# Tuning a helical minibinder against a bacteriophage protein

An exposed phenylalanine on a β-strand, flanked by acidic side chains, is the landmark of this site. It belongs to the target, a bacteriophage protein from Pseudomonadota, whose sequence here may represent a single domain. Every structure and binding outcome below is computed rather than measured.

Target sequence: MTTKASTGLRNHMLATGSLKATLDGGFLELYGCPEVSIPATADAALDPAVHKLLARIYSDGTSAGLTLSATAADGFIEKLSTQTWTGTVIESGTVRFFRFVGASDAGGLSITLPRLQGTVARAGADLNITSVDLAVGAPQAVNFFSIALPAF

Starting binder: DESERRLLEALEVIEEMVMREYERGNASMAFKLMEVYLELLRRGEITERTFERAVRFFRSVHARMQERFDDSFEADFERQFKRLRRVLRR

Here is the predicted structure of the unmutated complex.
Amino acid sequence: MTTKASTGLRNHMLATGSLKATLDGGFLELYGCPEVSIPATADAALDPAVHKLLARIYSDGTSAGLTLSATAADGFIEKLSTQTWTGTVIESGTVRFFRFVGASDAGGLSITLPRLQGTVARAGADLNITSVDLAVGAPQAVNFFSIALPAF
Amino acid sequence: DESERRLLEALEVIEEMVMREYERGNASMAFKLMEVYLELLRRGEITERTFERAVRFFRSVHARMQERFDDSFEADFERQFKRLRRVLRR
């Protein structure tokens, strides 16, 4: 598994609720930075001078939280197929990674906040989008998103 | 270990061929090559590395299909992704 779950997400799944219940209502954030600066863990604090929030992705394009599929199959859960995941680019840059976070997560160092982090590219990443070069004011969509828990 | 490495190498070759056919606009050939990919996985041993590679590849395919084709491909992609999930489940 190549995506990185924060300590808070892992503990929540072990003791409190499902991955879906924990992440539903949150947002997908797309970040630009030098490739070497992608955080090693999802717990790590983001540095606004280095990690630039390029777009936040919503179910209504502006404010509503995201929903994962109602069921899981074969160890996978996905974007709810009836939702349109979009946002507006707020800063131009090259996307390198994403975080799936709750609404109140300011990106600080945390062992309690649920987060999922992964790489972004045109190909071969945890999340693949048609172009990683985002321009301020443009729309950005995420039309396929999946999370896996492998059997091993 | 040697069989895993050989499988990963074969998968990589097929991945490059699939992506090349999508860039050429030849979805029919790309789909046929994805069938070969699934058969290689089905015959091989599923390990952490082959699992991760296959999932990342299919995620990349979705992005390329969306770039080249309209939303009508979604049913075809979902069918192939479901087959991948079943192969990886074992």

That phenylalanine is target Phe76, and the 90-residue binder meets it and the surrounding strands and loops with helices 3 and 4. Each design makes one change to the binder and is compared with the parent, meaning the best design so far.

## 1. p.Arg59Asp

Binder Arg59, on helix 3, rests against target Phe144 and hydrogen-bonds to the side chain and backbone of target Ser146. Swapped into the parent, p.Arg59Asp severely impairs predicted binding.

The variant has no reliable bound arrangement, so there are no new contacts to read. Presumably this parent depends on contacts that the shorter aspartate cannot reach. The starting design remains the parent.

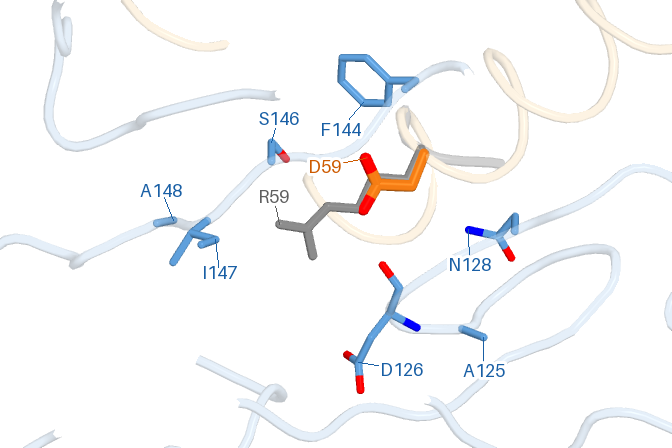
The p.Arg59Asp variant is laid onto the parent's pose near target Asn128, Phe144 and Ser146, with the old side chain gray, the new one orange and target residues blue. In every panel, a dashed line is a polar contact in that particular model; the text goes by what most predictions agree on, which may be fewer bonds.

## 2. p.Arg85Ala

On helix 4, binder Arg85 lies against target Asp74 and Phe76 and forms salt bridges with target Asp74 and Glu78. The way I see it, p.Arg85Ala is a large loss for predicted binding.

No convincing complex emerges. Alanine has neither the charge to pair with those acids nor the length to cover the ring, and either deficit could matter. Arg85 stays.

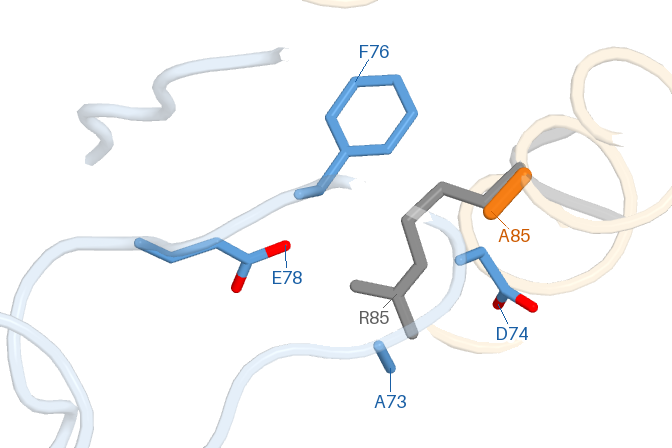
The p.Arg85Ala variant is overlaid on the parent's pose beside target Asp74, Phe76 and Glu78.

## 3. p.Glu52Trp

Binder Glu52, on helix 3, touches only target Thr2. The computed binding outlook for p.Glu52Trp is strongly positive.

Tryptophan keeps that contact and extends to target Ala148 and Pro150. Its broad ring probably covers a nonpolar patch that glutamate serves poorly. Elsewhere, binder Arg64 gains a hydrogen bond to the backbone of target Arg122 and binder Gln66 meets target Thr130, while binder Arg56 lets go of target Thr2. This design becomes the parent.

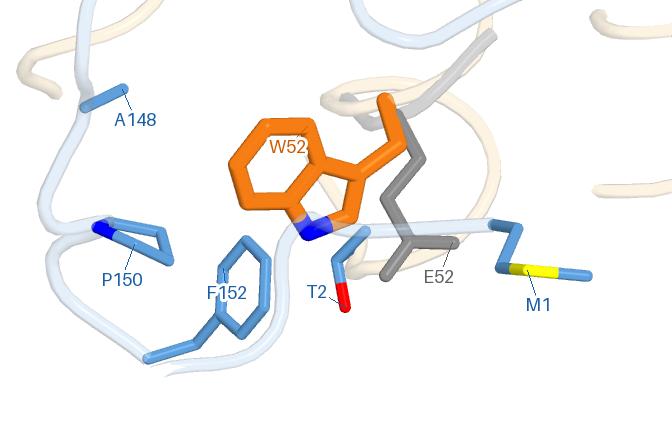
The p.Glu52Trp change is shown with target Thr2, Ala148 and Pro150.

## 4. p.Arg59Asp

In the parent carrying Trp52, binder Arg59 still contacts target Phe144 and Ser146. Introduced here, p.Arg59Asp boosts predicted binding.

Aspartate hydrogen-bonds to the backbone and side chain of target Asn128. Binder Ser60 also gains a hydrogen bond to that asparagine, and binder Arg64 gains one to the backbone of target Thr130. Only Trp52 separates this from design 1, so I infer that the tryptophan holds the binder in place well enough for position 59 to switch partners. Asp59 is carried forward.

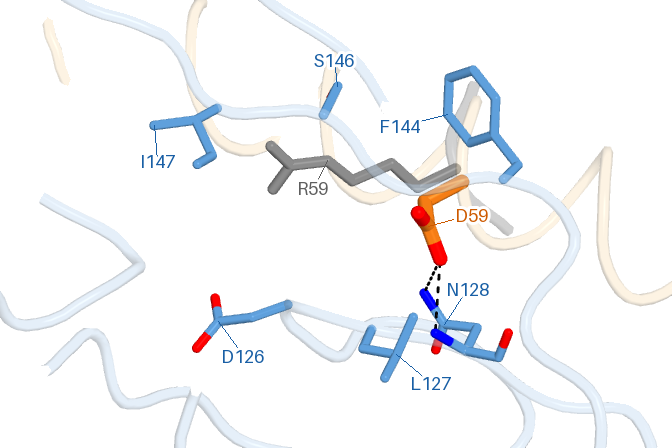
The p.Arg59Asp change appears among target Asp126, Asn128, Phe144 and Ser146.

## 5. p.Arg89Ser

Binder Arg89, at the end of helix 4, touches target Asp74 and forms a salt bridge with it. As I read the prediction, p.Arg89Ser is a non-event for binding.

Serine still touches the aspartate but gives up the charge pairing. A salt bridge so near the chain's end may be too exposed and mobile to contribute much. The parent keeps Arg89.

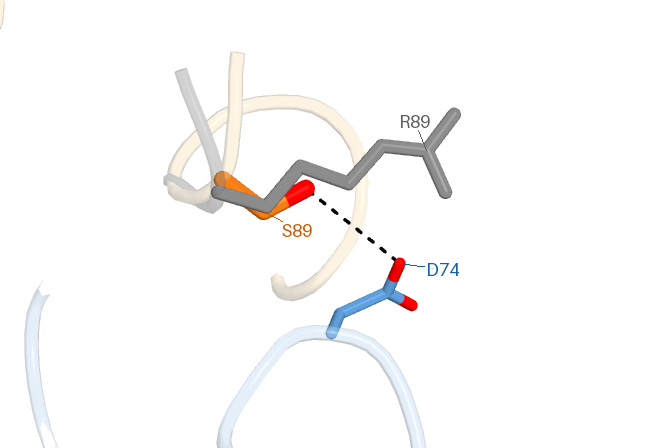
The p.Arg89Ser change is drawn beside target Asp74.

## 6. p.Trp52Leu

Binder Trp52 spans target Thr2, Ala148 and Pro150. For p.Trp52Leu, the modelled binding outlook is strongly negative.

The binder can no longer be placed with confidence. Being hydrophobic is apparently not enough here, and the patch may need the reach and flat face of the indole ring. Trp52 is retained.

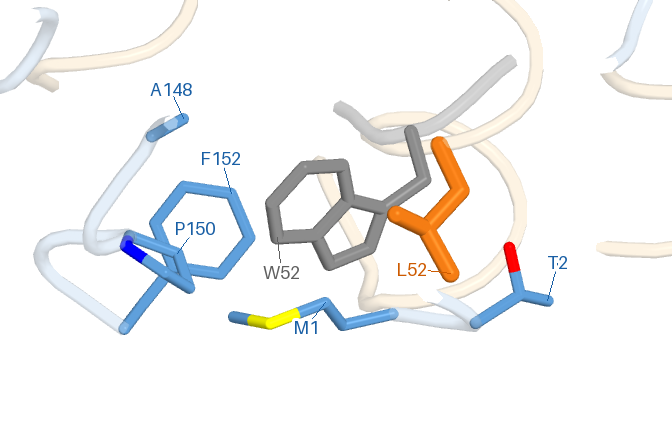
The p.Trp52Leu change is shown near target Thr2, Ala148 and Pro150.

## 7. p.Asp59Ser

Binder Asp59 hydrogen-bonds to target Asn128 through both that residue's backbone and its side chain. Swapped into the parent, p.Asp59Ser leaves predicted binding about the same.

Serine keeps the side-chain bond, loses the backbone bond and touches target Phe144. This suggests that a small polar group suffices in this background, with or without a negative charge. Asp59 stays.

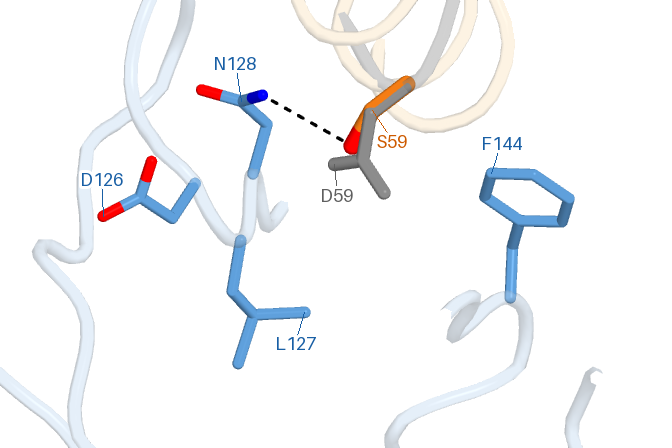
The p.Asp59Ser change appears with target Asn128 and Phe144.

## 8. p.Arg64Glu

Binder Arg64, on helix 3, leans on target Arg122 despite their like charges, and hydrogen-bonds to the backbone of target Ile129 and Thr130. The way I see it, p.Arg64Glu is a loss for predicted binding.

Glutamate forms a salt bridge with target Arg122, but the backbone bonds disappear. A carboxylate cannot donate hydrogen bonds to backbone carbonyls, and those bonds seem to be worth more than the charge match. The parent is unchanged.

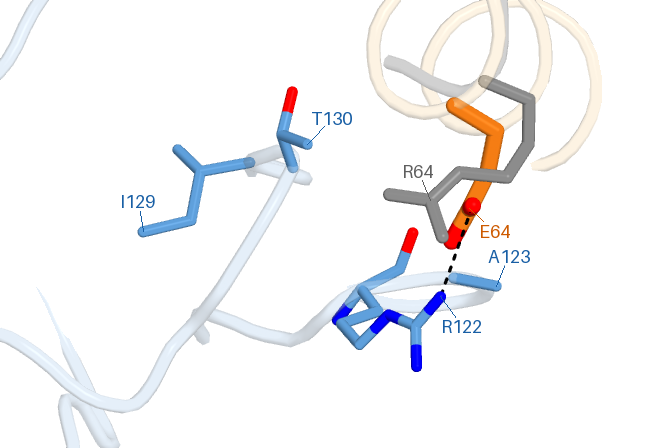
The p.Arg64Glu change is drawn with target Arg122, Ile129 and Thr130.

## 9. p.Ala63Lys

Binder Ala63, on helix 3, nestles against target Asn128 and Ile129. The computed binding outlook for p.Ala63Lys is sharply negative.

Lysine still touches target Asn128 and hydrogen-bonds to its backbone and that of target Phe144, but loses target Ile129. Binder Arg64 also loses its bond to target Thr130, and binder Glu67 its salt bridge with target Arg122. The long side chain probably nudges the helix off this loop. Ala63 stays.

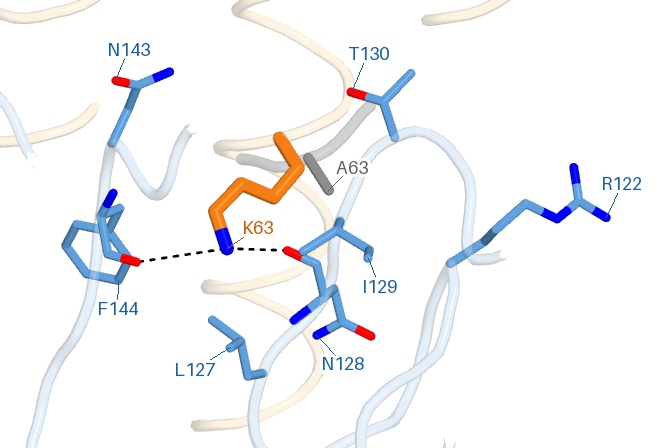
The p.Ala63Lys change is shown among target Arg122, Asn128, Ile129 and Phe144.

## 10. p.Tyr22Ile

Binder Tyr22 sits on helix 1 and makes no consistent contact with the target. Placed in the parent, p.Tyr22Ile improves predicted binding.

Isoleucine has no lasting target contact either, so the interface does not explain the result. An effect on the binder's own packing is possible, but that is a guess. Ile22 joins Trp52 and Asp59 in the parent.

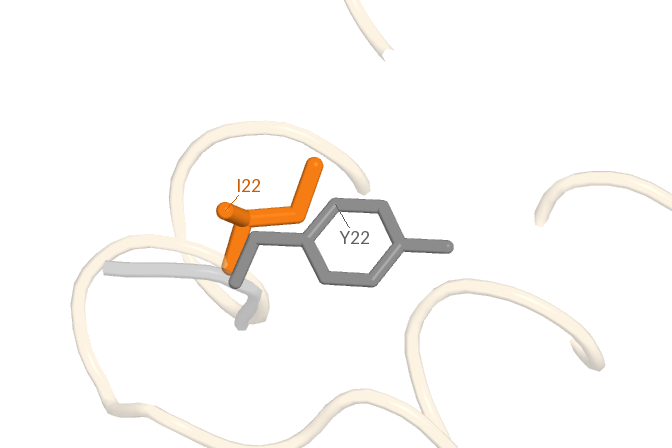
The p.Tyr22Ile change is shown with no target residue close enough to draw.

## 11. p.Arg85Asn

Binder Arg85 still covers target Phe76 and pairs with target Asp74 and Glu78. To my eye, p.Arg85Asn is a major loss for modelled binding.

As with alanine, no dependable complex is predicted. Polarity alone apparently cannot stand in for a long, positively charged side chain. The parent keeps Arg85.

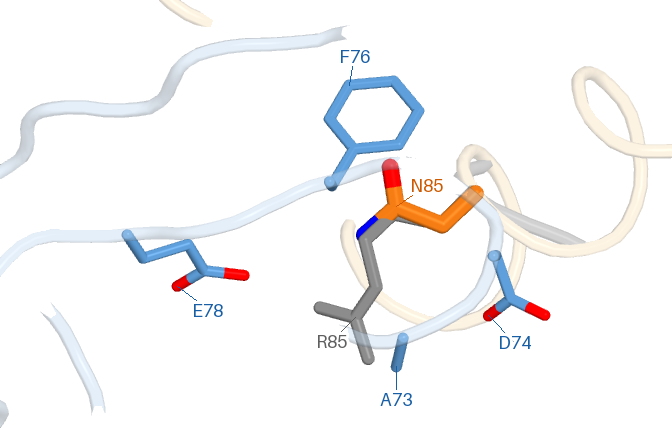
The p.Arg85Asn variant is laid onto the parent's pose near target Asp74, Phe76 and Glu78.

## 12. p.Arg64Glu

With Ile22 in the parent, binder Arg64 rests on target Arg122 and hydrogen-bonds to the target backbone at Arg122, Ile129 and Thr130. The predicted binding outlook for p.Arg64Glu is negative.

Glutamate again offers only a salt bridge to target Arg122. The repeat supports the idea that arginine's hold on the backbone outweighs the nearby repulsion. Arg64 stays.

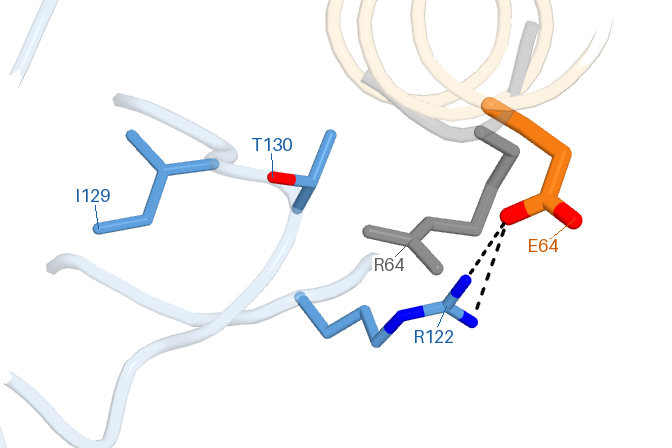
The p.Arg64Glu change appears beside target Arg122, Ile129 and Thr130.

## 13. p.Leu88Tyr

Binder Leu88, on helix 4, only grazes target Phe76. Swapped into the parent, p.Leu88Tyr greatly weakens predicted binding.

The binder's placement becomes uncertain, which the loss of such a faint contact hardly explains. Tyrosine may crowd the target's ring or disturb the binder's own helices. Leu88 is retained.

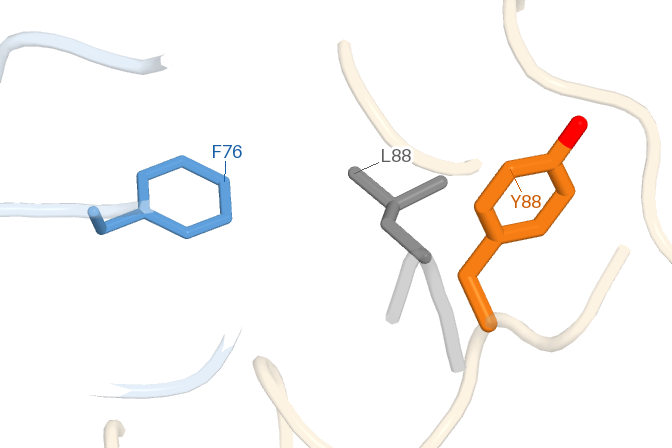
The p.Leu88Tyr change is drawn next to target Phe76.

## 14. p.Asp59Ser

Binder Asp59 now touches target Phe144 as well as hydrogen-bonding to target Asn128. The way I see it, p.Asp59Ser makes little difference to predicted binding.

Serine keeps the ring contact and the bond to the asparagine's side chain. The backbone bond goes, as does the salt bridge from binder Arg56 to target Asp126, so these appear dispensable or compensated here. The parent keeps Asp59.

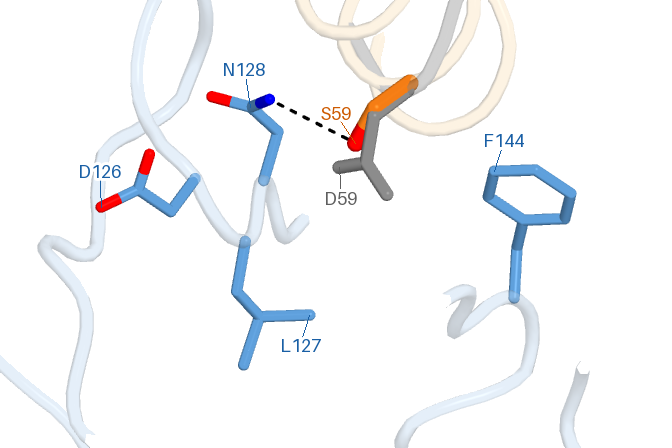
The p.Asp59Ser change is shown with target Asp126, Asn128 and Phe144.

## 15. p.Trp52Asn

Binder Trp52 continues to lie across target Thr2, Ala148 and Pro150. For p.Trp52Asn, the computed binding outlook is very poor.

No well-defined complex results. Asparagine is small and polar, and likely leaves the nonpolar patch uncovered. Trp52 stays.

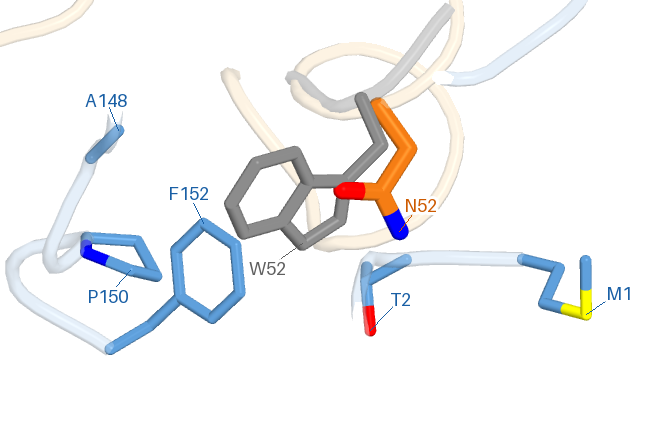
The p.Trp52Asn variant is overlaid on the parent's pose near target Thr2, Ala148 and Pro150.

## What this target wants from a binder

The best design overall is design 10, which carries p.Tyr22Ile, p.Glu52Trp and p.Arg59Asp. Its interface is confidently modelled, and its predicted binding is far better than that of the start.

Final binder: DESERRLLEALEVIEEMVMREIERGNASMAFKLMEVYLELLRRGEITERTFWRAVRFFDSVHARMQERFDDSFEADFERQFKRLRRVLRR

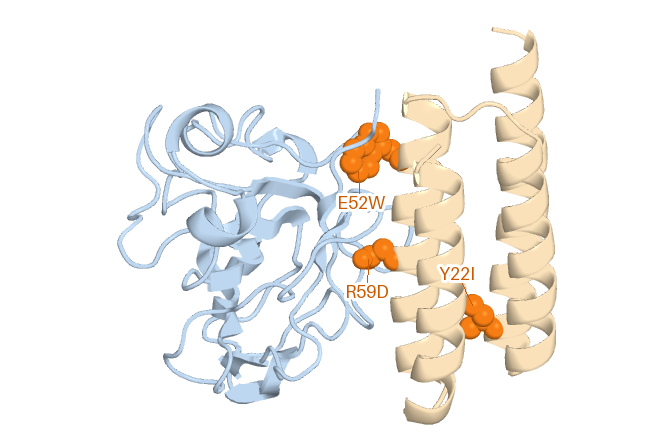
The whole final complex has the target in pale blue and the binder in pale orange, with side chains that differ from the start as orange spheres.

The predictions favor a large aromatic at binder position 52, over target Ala148 and Pro150, where tryptophan far outperforms glutamate, leucine and asparagine. They also favor arginine at binder position 85, across target Phe76 and its acidic neighbors. Binder Phe51, Val55 and Phe81 pack around the same ring, though no design tests them.

Along the target loop from Arg122 to Thr130, the modelled preference is for a small residue at binder position 63 and a backbone-bonding arginine at 64. Binder position 59 accepts aspartate or serine with Trp52 present, whereas aspartate is very costly alongside Glu52. Binder position 89 tolerates serine, and isoleucine is favored over tyrosine at 22 for reasons that remain unclear.

The predictions argue against shrinking binder Trp52 or Arg85, adding bulk at binder positions 63 or 88, and trading the backbone hydrogen bonds of binder Arg64 for a salt bridge.